# Mutating a nanobody against a Cupriavidus RNA-binding protein

Target, an RNA-binding protein from Cupriavidus (possibly a single domain of it): MSRLMLTNVDPDATDDDIHAFLRKYGLPDSNILEHLEGDGSRPSVVLTYDDVDAETLHKFAERIHHMFWRGRELVADVMHDRFA

Starting nanobody, numbered sequentially like the target: QVQLVESGGGSAQPGGSLRLSCAVSGSISNVLFLGWFRQAPGKQRELVARINTDDGRPNYADSVKGRFTISRDNGWNTVYLQSNSLKPEDSAVYYCNVDKLSGGYLYYDDYWGQGTQVTVSS

This is the structural model for those sequences.
């Protein structure tokens, strides 16, 4: 299980829009997609993958990090136990 | 199957410019990014600049922003790197790169040219 976090996602993008974008760059649909509450200015989405290891997901995140999508520059990172 | 041939490398003085070219042949279907990486002796290969084939938008490493410009022709037959305000730190072998989806999710083929040397004298 590994989790991709996307920050600065267009608030009008649907879950299907997000999955279609990720499929275009080679990532299958997530098992779970969750929207994170922030201050509302830079919405975040967490995508959970049961069958993608963290190293593979990190390489994917590097491919899309700083890409413009729907008028916004995405921040992509893999969530893991950073401050155990 | 993609073939990449770099040209335009050479020597420059600090503050000078070089224009690198990459001739691209073969199928560009499922190509995600075309770009340039570089590798100096004793260092890991690093991204310099790339273009997203979907929307034509470039990305640059922080170390080259404002000095380097990546571009391409309309048919994606040639990718260019205009390298201005060159510094000794820019000395490296520059590699053209194509990153392509291959056959399924999370399967990528990376294609590399042979490299062209850029040397900026101190």
């Amino acid at each position: 299980m590994s989790r991709l976090m996307l920050t600065n996602v267009d608030p009008d993008a649907t879950d299907d829009d997000i999955h279609a974008f990720l499929r275009k760059y080679g990532l299958p649909d997530s098992n779970i997609l969750e929207h994170l509450e922030g201050d509302g200015s830079r919405p975040s989405v967490v995508l959970t993958y049961d069958d993608v290891d963290a190293e593979t997901l990190h390489k994917f995140a590097e491919r899309i990090h700083h890409m413009f999508w729907r008028g916004r520059e995405l921040v992509a990172d893999v969530m893991h136990d950073r401050f155990a | 199957q993609v073939q990449l041939v770099e040209s335009g490398g050479g020597s420059a003085q600090p503050g000078g410019s070089l224009r690198l070219s990459c001739a691209v042949s073969g199928s560009i279907s499922n190509v995600l990014f075309l770009g340039w990486f570089r590798q100096a002796p004793g260092k890991q290969r690093e991204l310099v600049a790339r273009i997203n084939t979907d929307d034509g938008r470039p990305n640059y490493a922080d170390s080259v922003k404002g000095r380097f410009t990546i571009s391409r022709d309309n048919g994606w037959n040639t990718v260019y790197l205009q390298s201005n305000s060159l510094k000794p730190e820019d000395s490296a072998v520059y590699y053209c790169n194509v990153d392509k989806l291959s056959g399924g999710y999370l399967y990528y083929d990376d294609y590399w040219g042979q490299g062209t040397q850029v040397t900026v004298s101190s």

All structures and outcomes here were predicted by modelling, and none was measured experimentally.

## Candidate 1: D99F

In the starting design, which served as the initial reference, CDR3 residue Asp99 formed a salt bridge with Arg63 on a target helix. The D99F variant looked like a far worse binder than the reference in the prediction. No reliable binding pose emerged, suggesting that this design depended on the charge pair to hold its position.

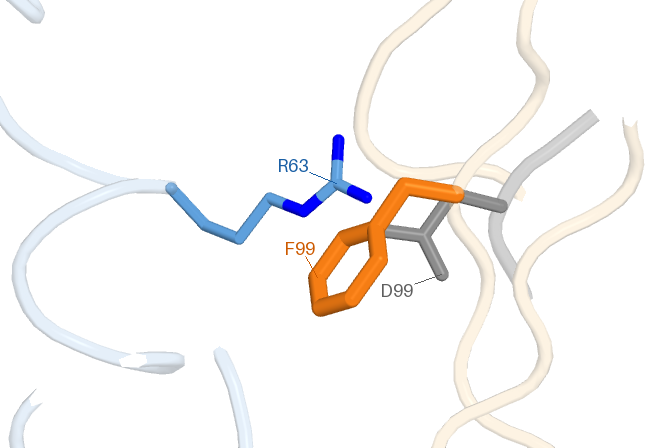
D99F beside target Arg63, with the old side chain gray, the new one orange and the target blue. The close-ups each come from a single predicted structure, whose polar contacts are dashed; some don't hold up in repeat predictions, and the text doesn't count them.

## Candidate 2: N59T and L106R

The binder's Asn59, in CDR2, hydrogen-bonded to the backbone of target His66. Its Leu106, in CDR3, made a backbone-to-backbone hydrogen bond with target Gly26 and lay against Leu27, Pro28, Val52, Thr56 and Phe60. For N59T with L106R, predicted binding was much lower, and the complex had no dependable structure. Arginine probably suited that largely nonpolar patch poorly, although the shorter threonine could also have lost a hydrogen bond.

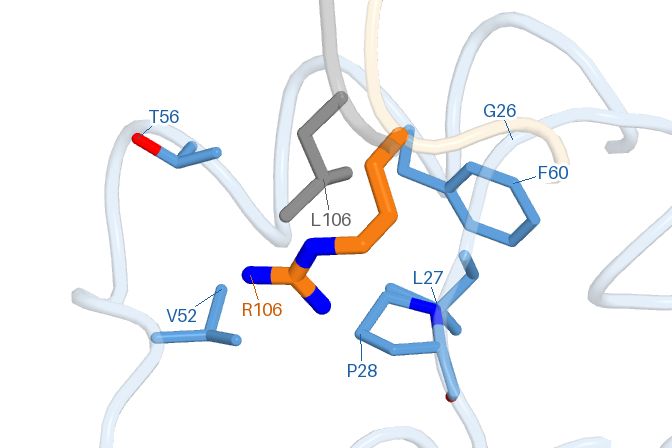
L106R, overlaid on the reference pose, among target Gly26, Leu27, Pro28, Val52, Thr56 and Phe60.

## Candidate 3: T53V and D99F

Thr53, in the binder's CDR2, had no consistent target contact, while Asp99 paired with target Arg63. Together, T53V and D99F produced far weaker predicted binding. The pose was again uncertain, so valine evidently did not rescue the phenylalanine mutation.

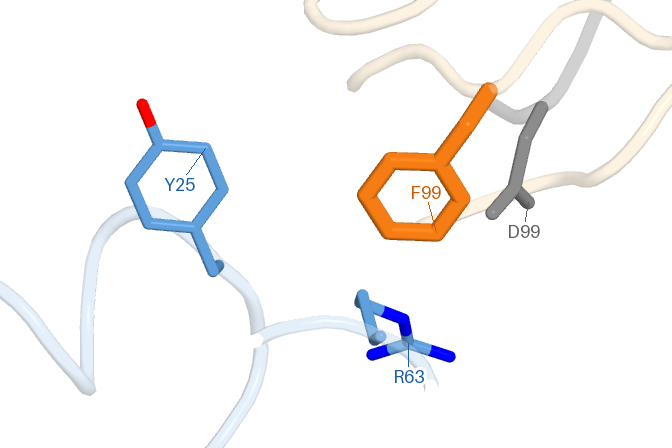
D99F with target Tyr25 and Arg63.

## Candidate 4: F33M and L106G

CDR1 residue Phe33 rested against target Tyr25 and Met67, and the binder's Leu106 covered the patch around target Leu27 and Pro28. The binder bearing F33M and L106G was predicted to engage the target much less tightly than the reference, with no convincing placement. Methionine gave up a rigid ring, while glycine removed a side chain and probably loosened the loop. Either could have been responsible.

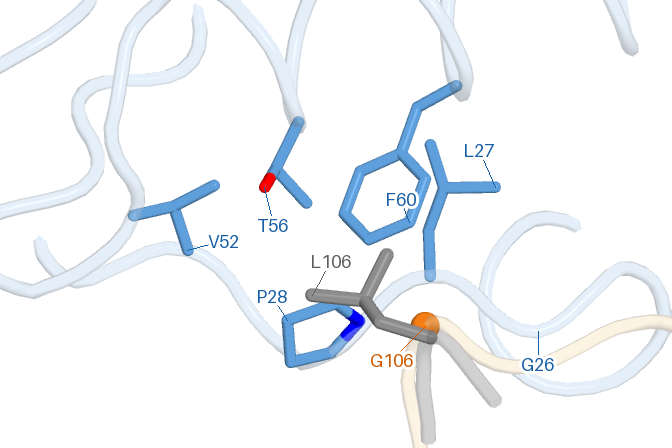
L106G facing target Gly26, Leu27, Pro28, Val52, Thr56 and Phe60.

## Candidate 5: D54L

CDR2 residue Asp54 lay against target Lys24 and formed a salt bridge with it. The D54L variant looked like a far worse binder in the model, which could not place it with confidence. Leucine is similar in shape to aspartate but uncharged, so the missing charge pair was the likely cause.

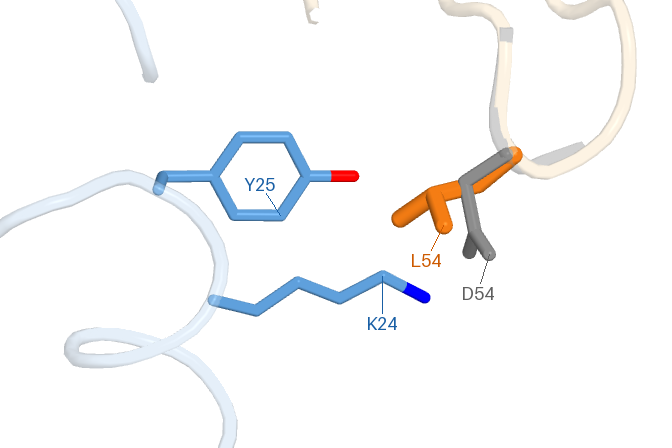
D54L, overlaid on the reference pose, near target Lys24 and Tyr25.

## Candidate 6: T53V

The binder's Thr53 made no lasting contact with the target. For T53V alone, predicted binding held about steady. Valine also stayed clear of the target, and exchanging a hydroxyl for a methyl group apparently mattered little there. The mutation was not retained.

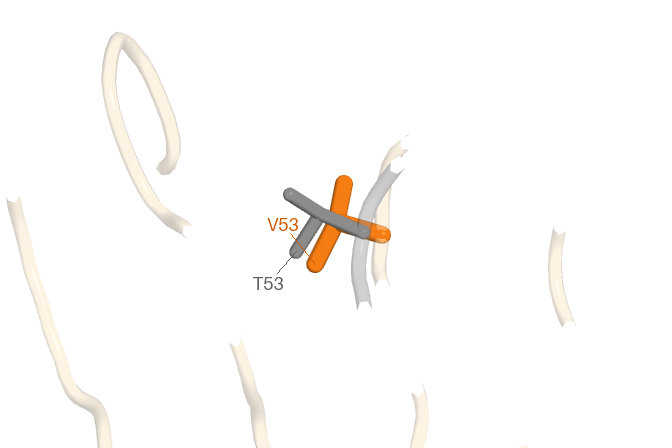
T53V, with no target residue near enough to be drawn.

## Candidate 7: L101V

CDR3 residue Leu101 touched Gly26 in a target loop. L101V produced much weaker computed binding and left the pose unresolved. One small contact hardly explained so large an effect, but valine, which branches nearer the backbone, may have altered the shape of CDR3.

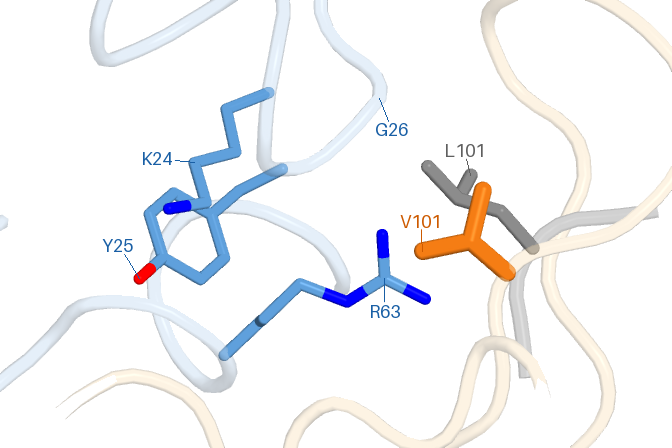
L101V near target Lys24, Tyr25, Gly26 and Arg63.

## Candidate 8: L101E and Y108L

In CDR3, Leu101 met target Gly26, while Tyr108 hydrogen-bonded to the backbone of target Tyr25 and leaned on Arg63. The binder bearing L101E and Y108L was expected to engage the target far less tightly than the reference. No trustworthy pose was found. Glutamate put charge in a nonpolar position, and leucine lacked tyrosine's ring and hydroxyl, but these effects could not be separated.

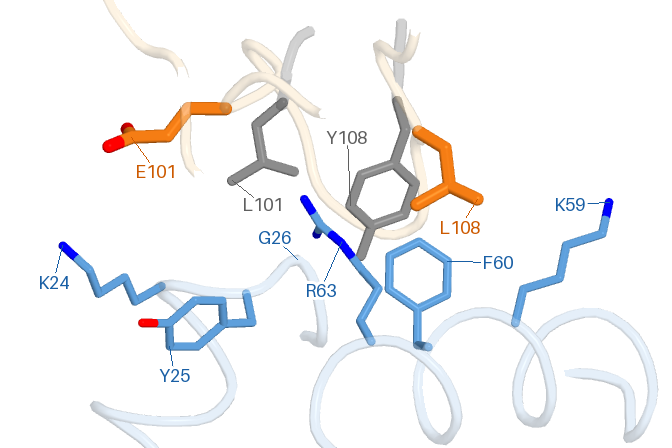
L101E and Y108L with target Lys24, Tyr25, Gly26, Lys59, Phe60 and Arg63.

## Candidate 9: D99I

The binder's Asp99 still formed its salt bridge with target Arg63. The D99I variant looked like a far worse binder in the prediction and had no settled pose. Like phenylalanine, isoleucine removed a charge that this reference seemed to need.

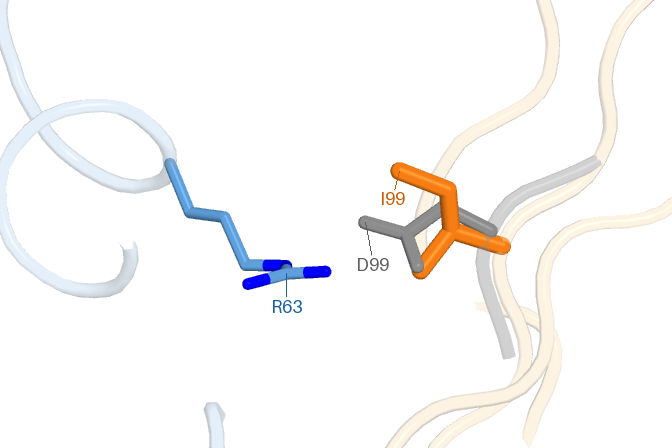
D99I, overlaid on the reference pose, beside target Arg63.

## Candidate 10: D55N

CDR2 residue Asp55 only grazed Phe68 on a target strand. For D55N, predicted binding was lower. Asn55 made no stable contact, and the interface shifted. The binder's Leu32 and Arg50 gained packing against target Arg63, and Arg50 hydrogen-bonded to the Glu62 backbone. Meanwhile, binder Phe33, Asp54 and Leu101 lost their packing against target Tyr25, Lys24 and Gly26, respectively. The aspartate may therefore have helped indirectly, by positioning CDR2.

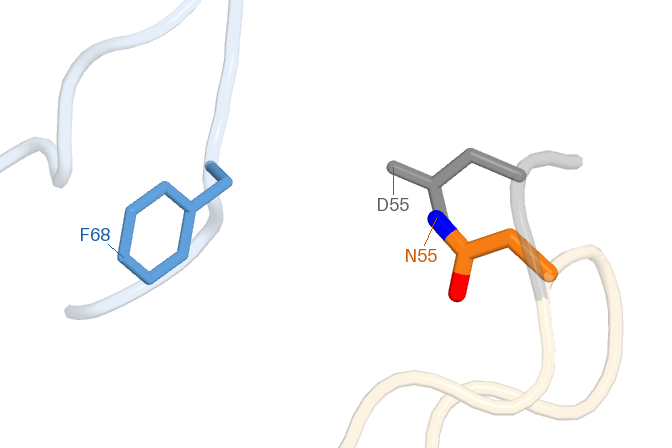
D55N beside target Phe68.

## Candidate 11: R50E and N52L

In CDR2, Arg50 hydrogen-bonded to the backbone of target Arg63, and Asn52 both touched and hydrogen-bonded to target Tyr25. R50E with N52L produced far weaker modelled binding, without a credible pose. Glutamate cannot normally donate a hydrogen bond to a backbone carbonyl, and leucine has no polar group, so either mutation may have broken a useful link.

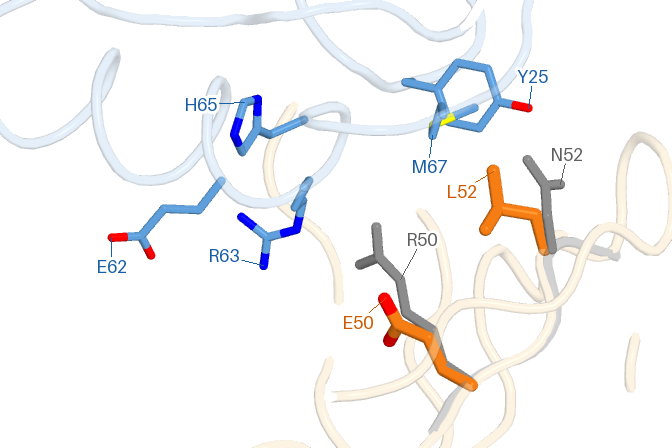
R50E and N52L, overlaid on the reference pose, with target Tyr25, Glu62, Arg63, His65 and Met67.

## Candidate 12: N52D

The binder's Asn52 sat against target Tyr25 and shared a hydrogen bond with it. The binder bearing N52D was predicted to engage the target about as tightly as the reference. Asp52 kept both interactions, plausibly because aspartate can also accept a bond from a tyrosine hydroxyl, though binder Phe33 lost contact with target Met67. The reference stayed unchanged.

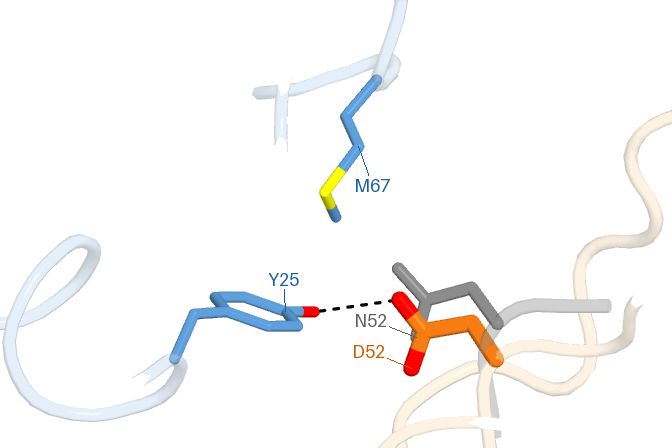
N52D with target Tyr25 and Met67.

## Candidate 13: T53V and R57Y

In CDR2, Thr53 had no regular target partner, and Arg57 lay against target Phe68. The variant with T53V and R57Y looked like a better binder in the prediction and became the reference, carrying both mutations forward.

Val53 remained out of contact. Tyr57 kept the Phe68 contact and also reached target Glu73, packing against it and forming a hydrogen bond. Since T53V alone had been neutral, tyrosine probably supplied the gain, offering a ring to one neighbor and a hydroxyl to the other.

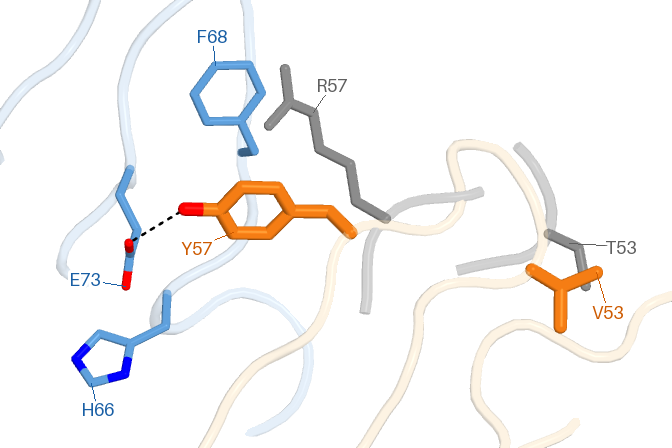
R57Y and T53V with target His66, Phe68 and Glu73.

## Candidate 14: L101W

In the new reference, binder Leu101 still touched target Gly26. For L101W, computed binding was much lower. Trp101 reached target Lys24 as well as Gly26, but binder Tyr57 lost its hydrogen bond to target Glu73. The bulky ring may have nudged the binder out of alignment, at a cost that the added contact did not repay.

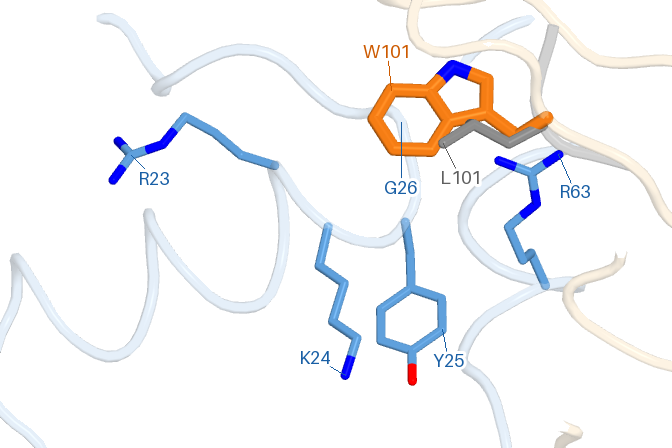
L101W with target Arg23, Lys24, Tyr25, Gly26 and Arg63.

## Candidate 15: D99F

The binder's Asp99 remained paired with target Arg63 in a reference that now contained Val53 and Tyr57. Here D99F produced tighter predicted binding, and this candidate became the reference.

Phe99 packed against Arg63, as aromatic rings often do with arginine. Binder Tyr108 gained contact with target Gly26, while binder Leu106 lost contact with target Phe60. Candidate 3 had differed only in lacking R57Y, so Tyr57 presumably secured the pose well enough for a ring to replace the salt bridge. A mutation's effect can thus reverse when the rest of the interface changes.

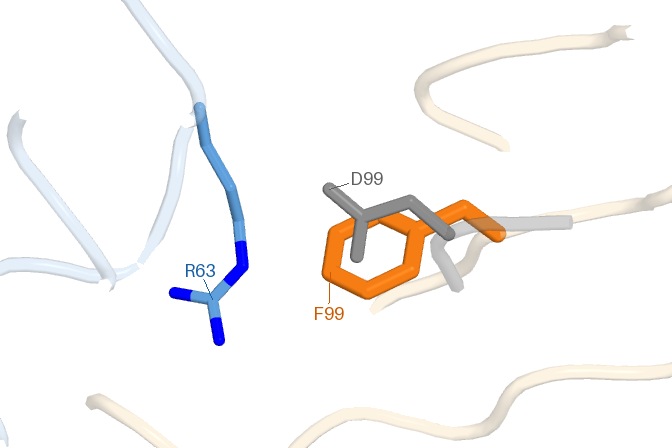
D99F beside target Arg63.

## Candidate 16: F33N and Y108H

The binder's Phe33 contacted target Tyr25 and Met67. Its Tyr108 hydrogen-bonded to the target's Tyr25 backbone and rested against Gly26 and Arg63. The binder bearing F33N and Y108H was predicted to engage the target far less tightly than the reference, and its position was uncertain. Both replacements were smaller and more polar, and either may have undermined the packing around target Tyr25.

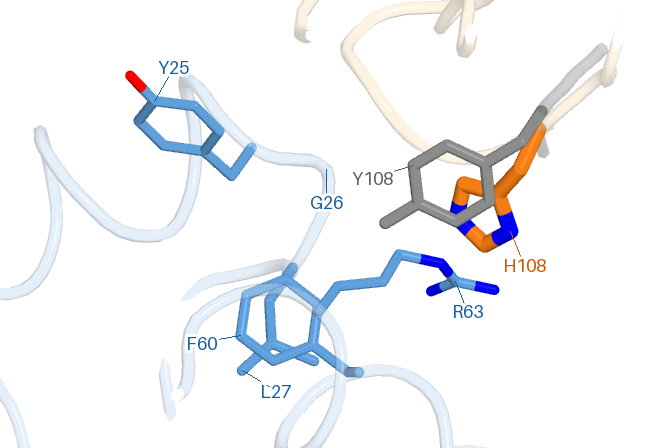
Y108H, overlaid on the reference pose, with target Tyr25, Gly26, Leu27, Phe60 and Arg63.

## Candidate 17: L106F

The binder's Leu106 made its backbone hydrogen bond with target Gly26 and touched Leu27, Pro28, Val52 and Thr56. The L106F variant looked like a far worse binder in the model. Yet Phe106 kept all these interactions and added target Phe60. Binder Leu101 also gained contact with target Gly26, while binder Tyr57 stopped packing against target Glu73. The contacts did not explain so large a drop, though the rigid ring may have fitted less comfortably than leucine.

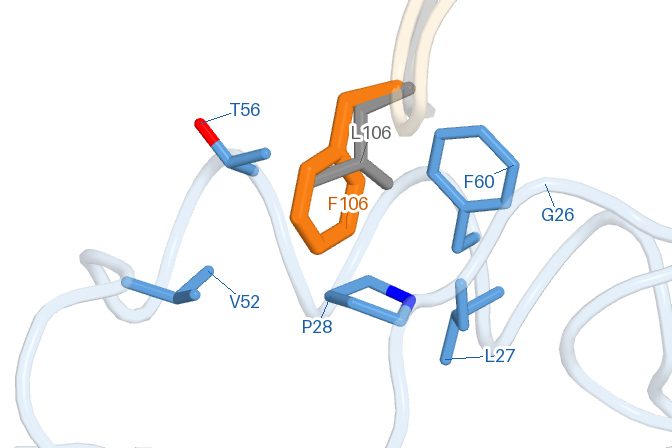
L106F among target Gly26, Leu27, Pro28, Val52, Thr56 and Phe60.

## Candidate 18: Y108N

The binder's Tyr108 linked the target's Tyr25 backbone with Gly26 and Arg63. For Y108N, predicted binding was far lower, and no reliable complex emerged. Asparagine can form hydrogen bonds but probably lacked the reach and flat surface needed here, a reading consistent with the leucine and histidine candidates.

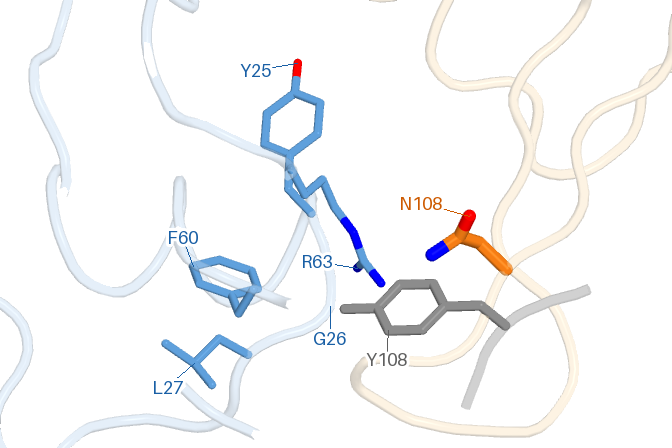
Y108N with target Tyr25, Gly26, Leu27, Phe60 and Arg63.

## Candidate 19: Y57L and Y105H

The binder's Tyr57 contacted target Phe68 and Glu73, hydrogen-bonding to the latter. Its Tyr105, in CDR3, spread across target Arg23, Gly26, Leu27 and Pro28. Y57L with Y105H produced much weaker predicted binding and no well-defined pose. Leucine could not supply the hydrogen bond, and histidine offered less surface, but the share of each was unknown.

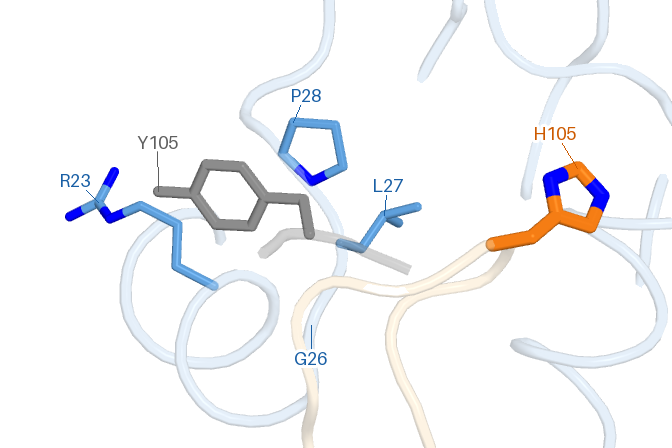
Y105H, overlaid on the reference pose, with target Arg23, Gly26, Leu27 and Pro28.

## The final design

Candidate 15, carrying T53V, R57Y and D99F, was the best overall. It was predicted to bind far better than the starting nanobody, with a confidently modelled interface.

Final sequence: QVQLVESGGGSAQPGGSLRLSCAVSGSISNVLFLGWFRQAPGKQRELVARINVDDGYPNYADSVKGRFTISRDNGWNTVYLQSNSLKPEDSAVYYCNVFKLSGGYLYYDDYWGQGTQVTVSS

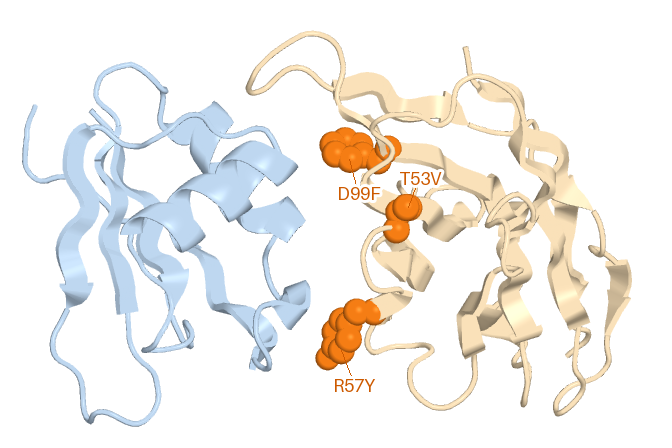
The final complex, with the target pale blue, the binder pale orange and the mutated side chains as orange spheres.

## What the target wants from a binder

The predictions favored close coverage of the target from Arg23 to Pro28. Binder Leu32 and Phe33 packed against Tyr25, and binder Tyr105 lay across the adjoining loop, although these positions were never varied alone. The evidence was more direct for tyrosine at binder position 108, leucine at 101 and 106, and aspartate at 54, opposite target Lys24. Position 52 accepted asparagine or aspartate as a hydrogen-bond partner for target Tyr25.

On the other side of the site, the models favored tyrosine at binder position 57, spanning target Phe68 and Glu73. With it in place, phenylalanine at 99 suited target Arg63 better than aspartate did; without it, the salt bridge was preferred. Binder Arg50 and Asn59 provided hydrogen bonds to the target backbone, while position 53 tolerated threonine or valine.

The predictions argued against removing the charge at binder position 54 or 55, shortening Tyr108, and resizing Leu101 or Leu106. At those two leucines, larger aromatic residues touched more of the target yet gave much weaker predicted binding, so fit appeared to matter more than added contact.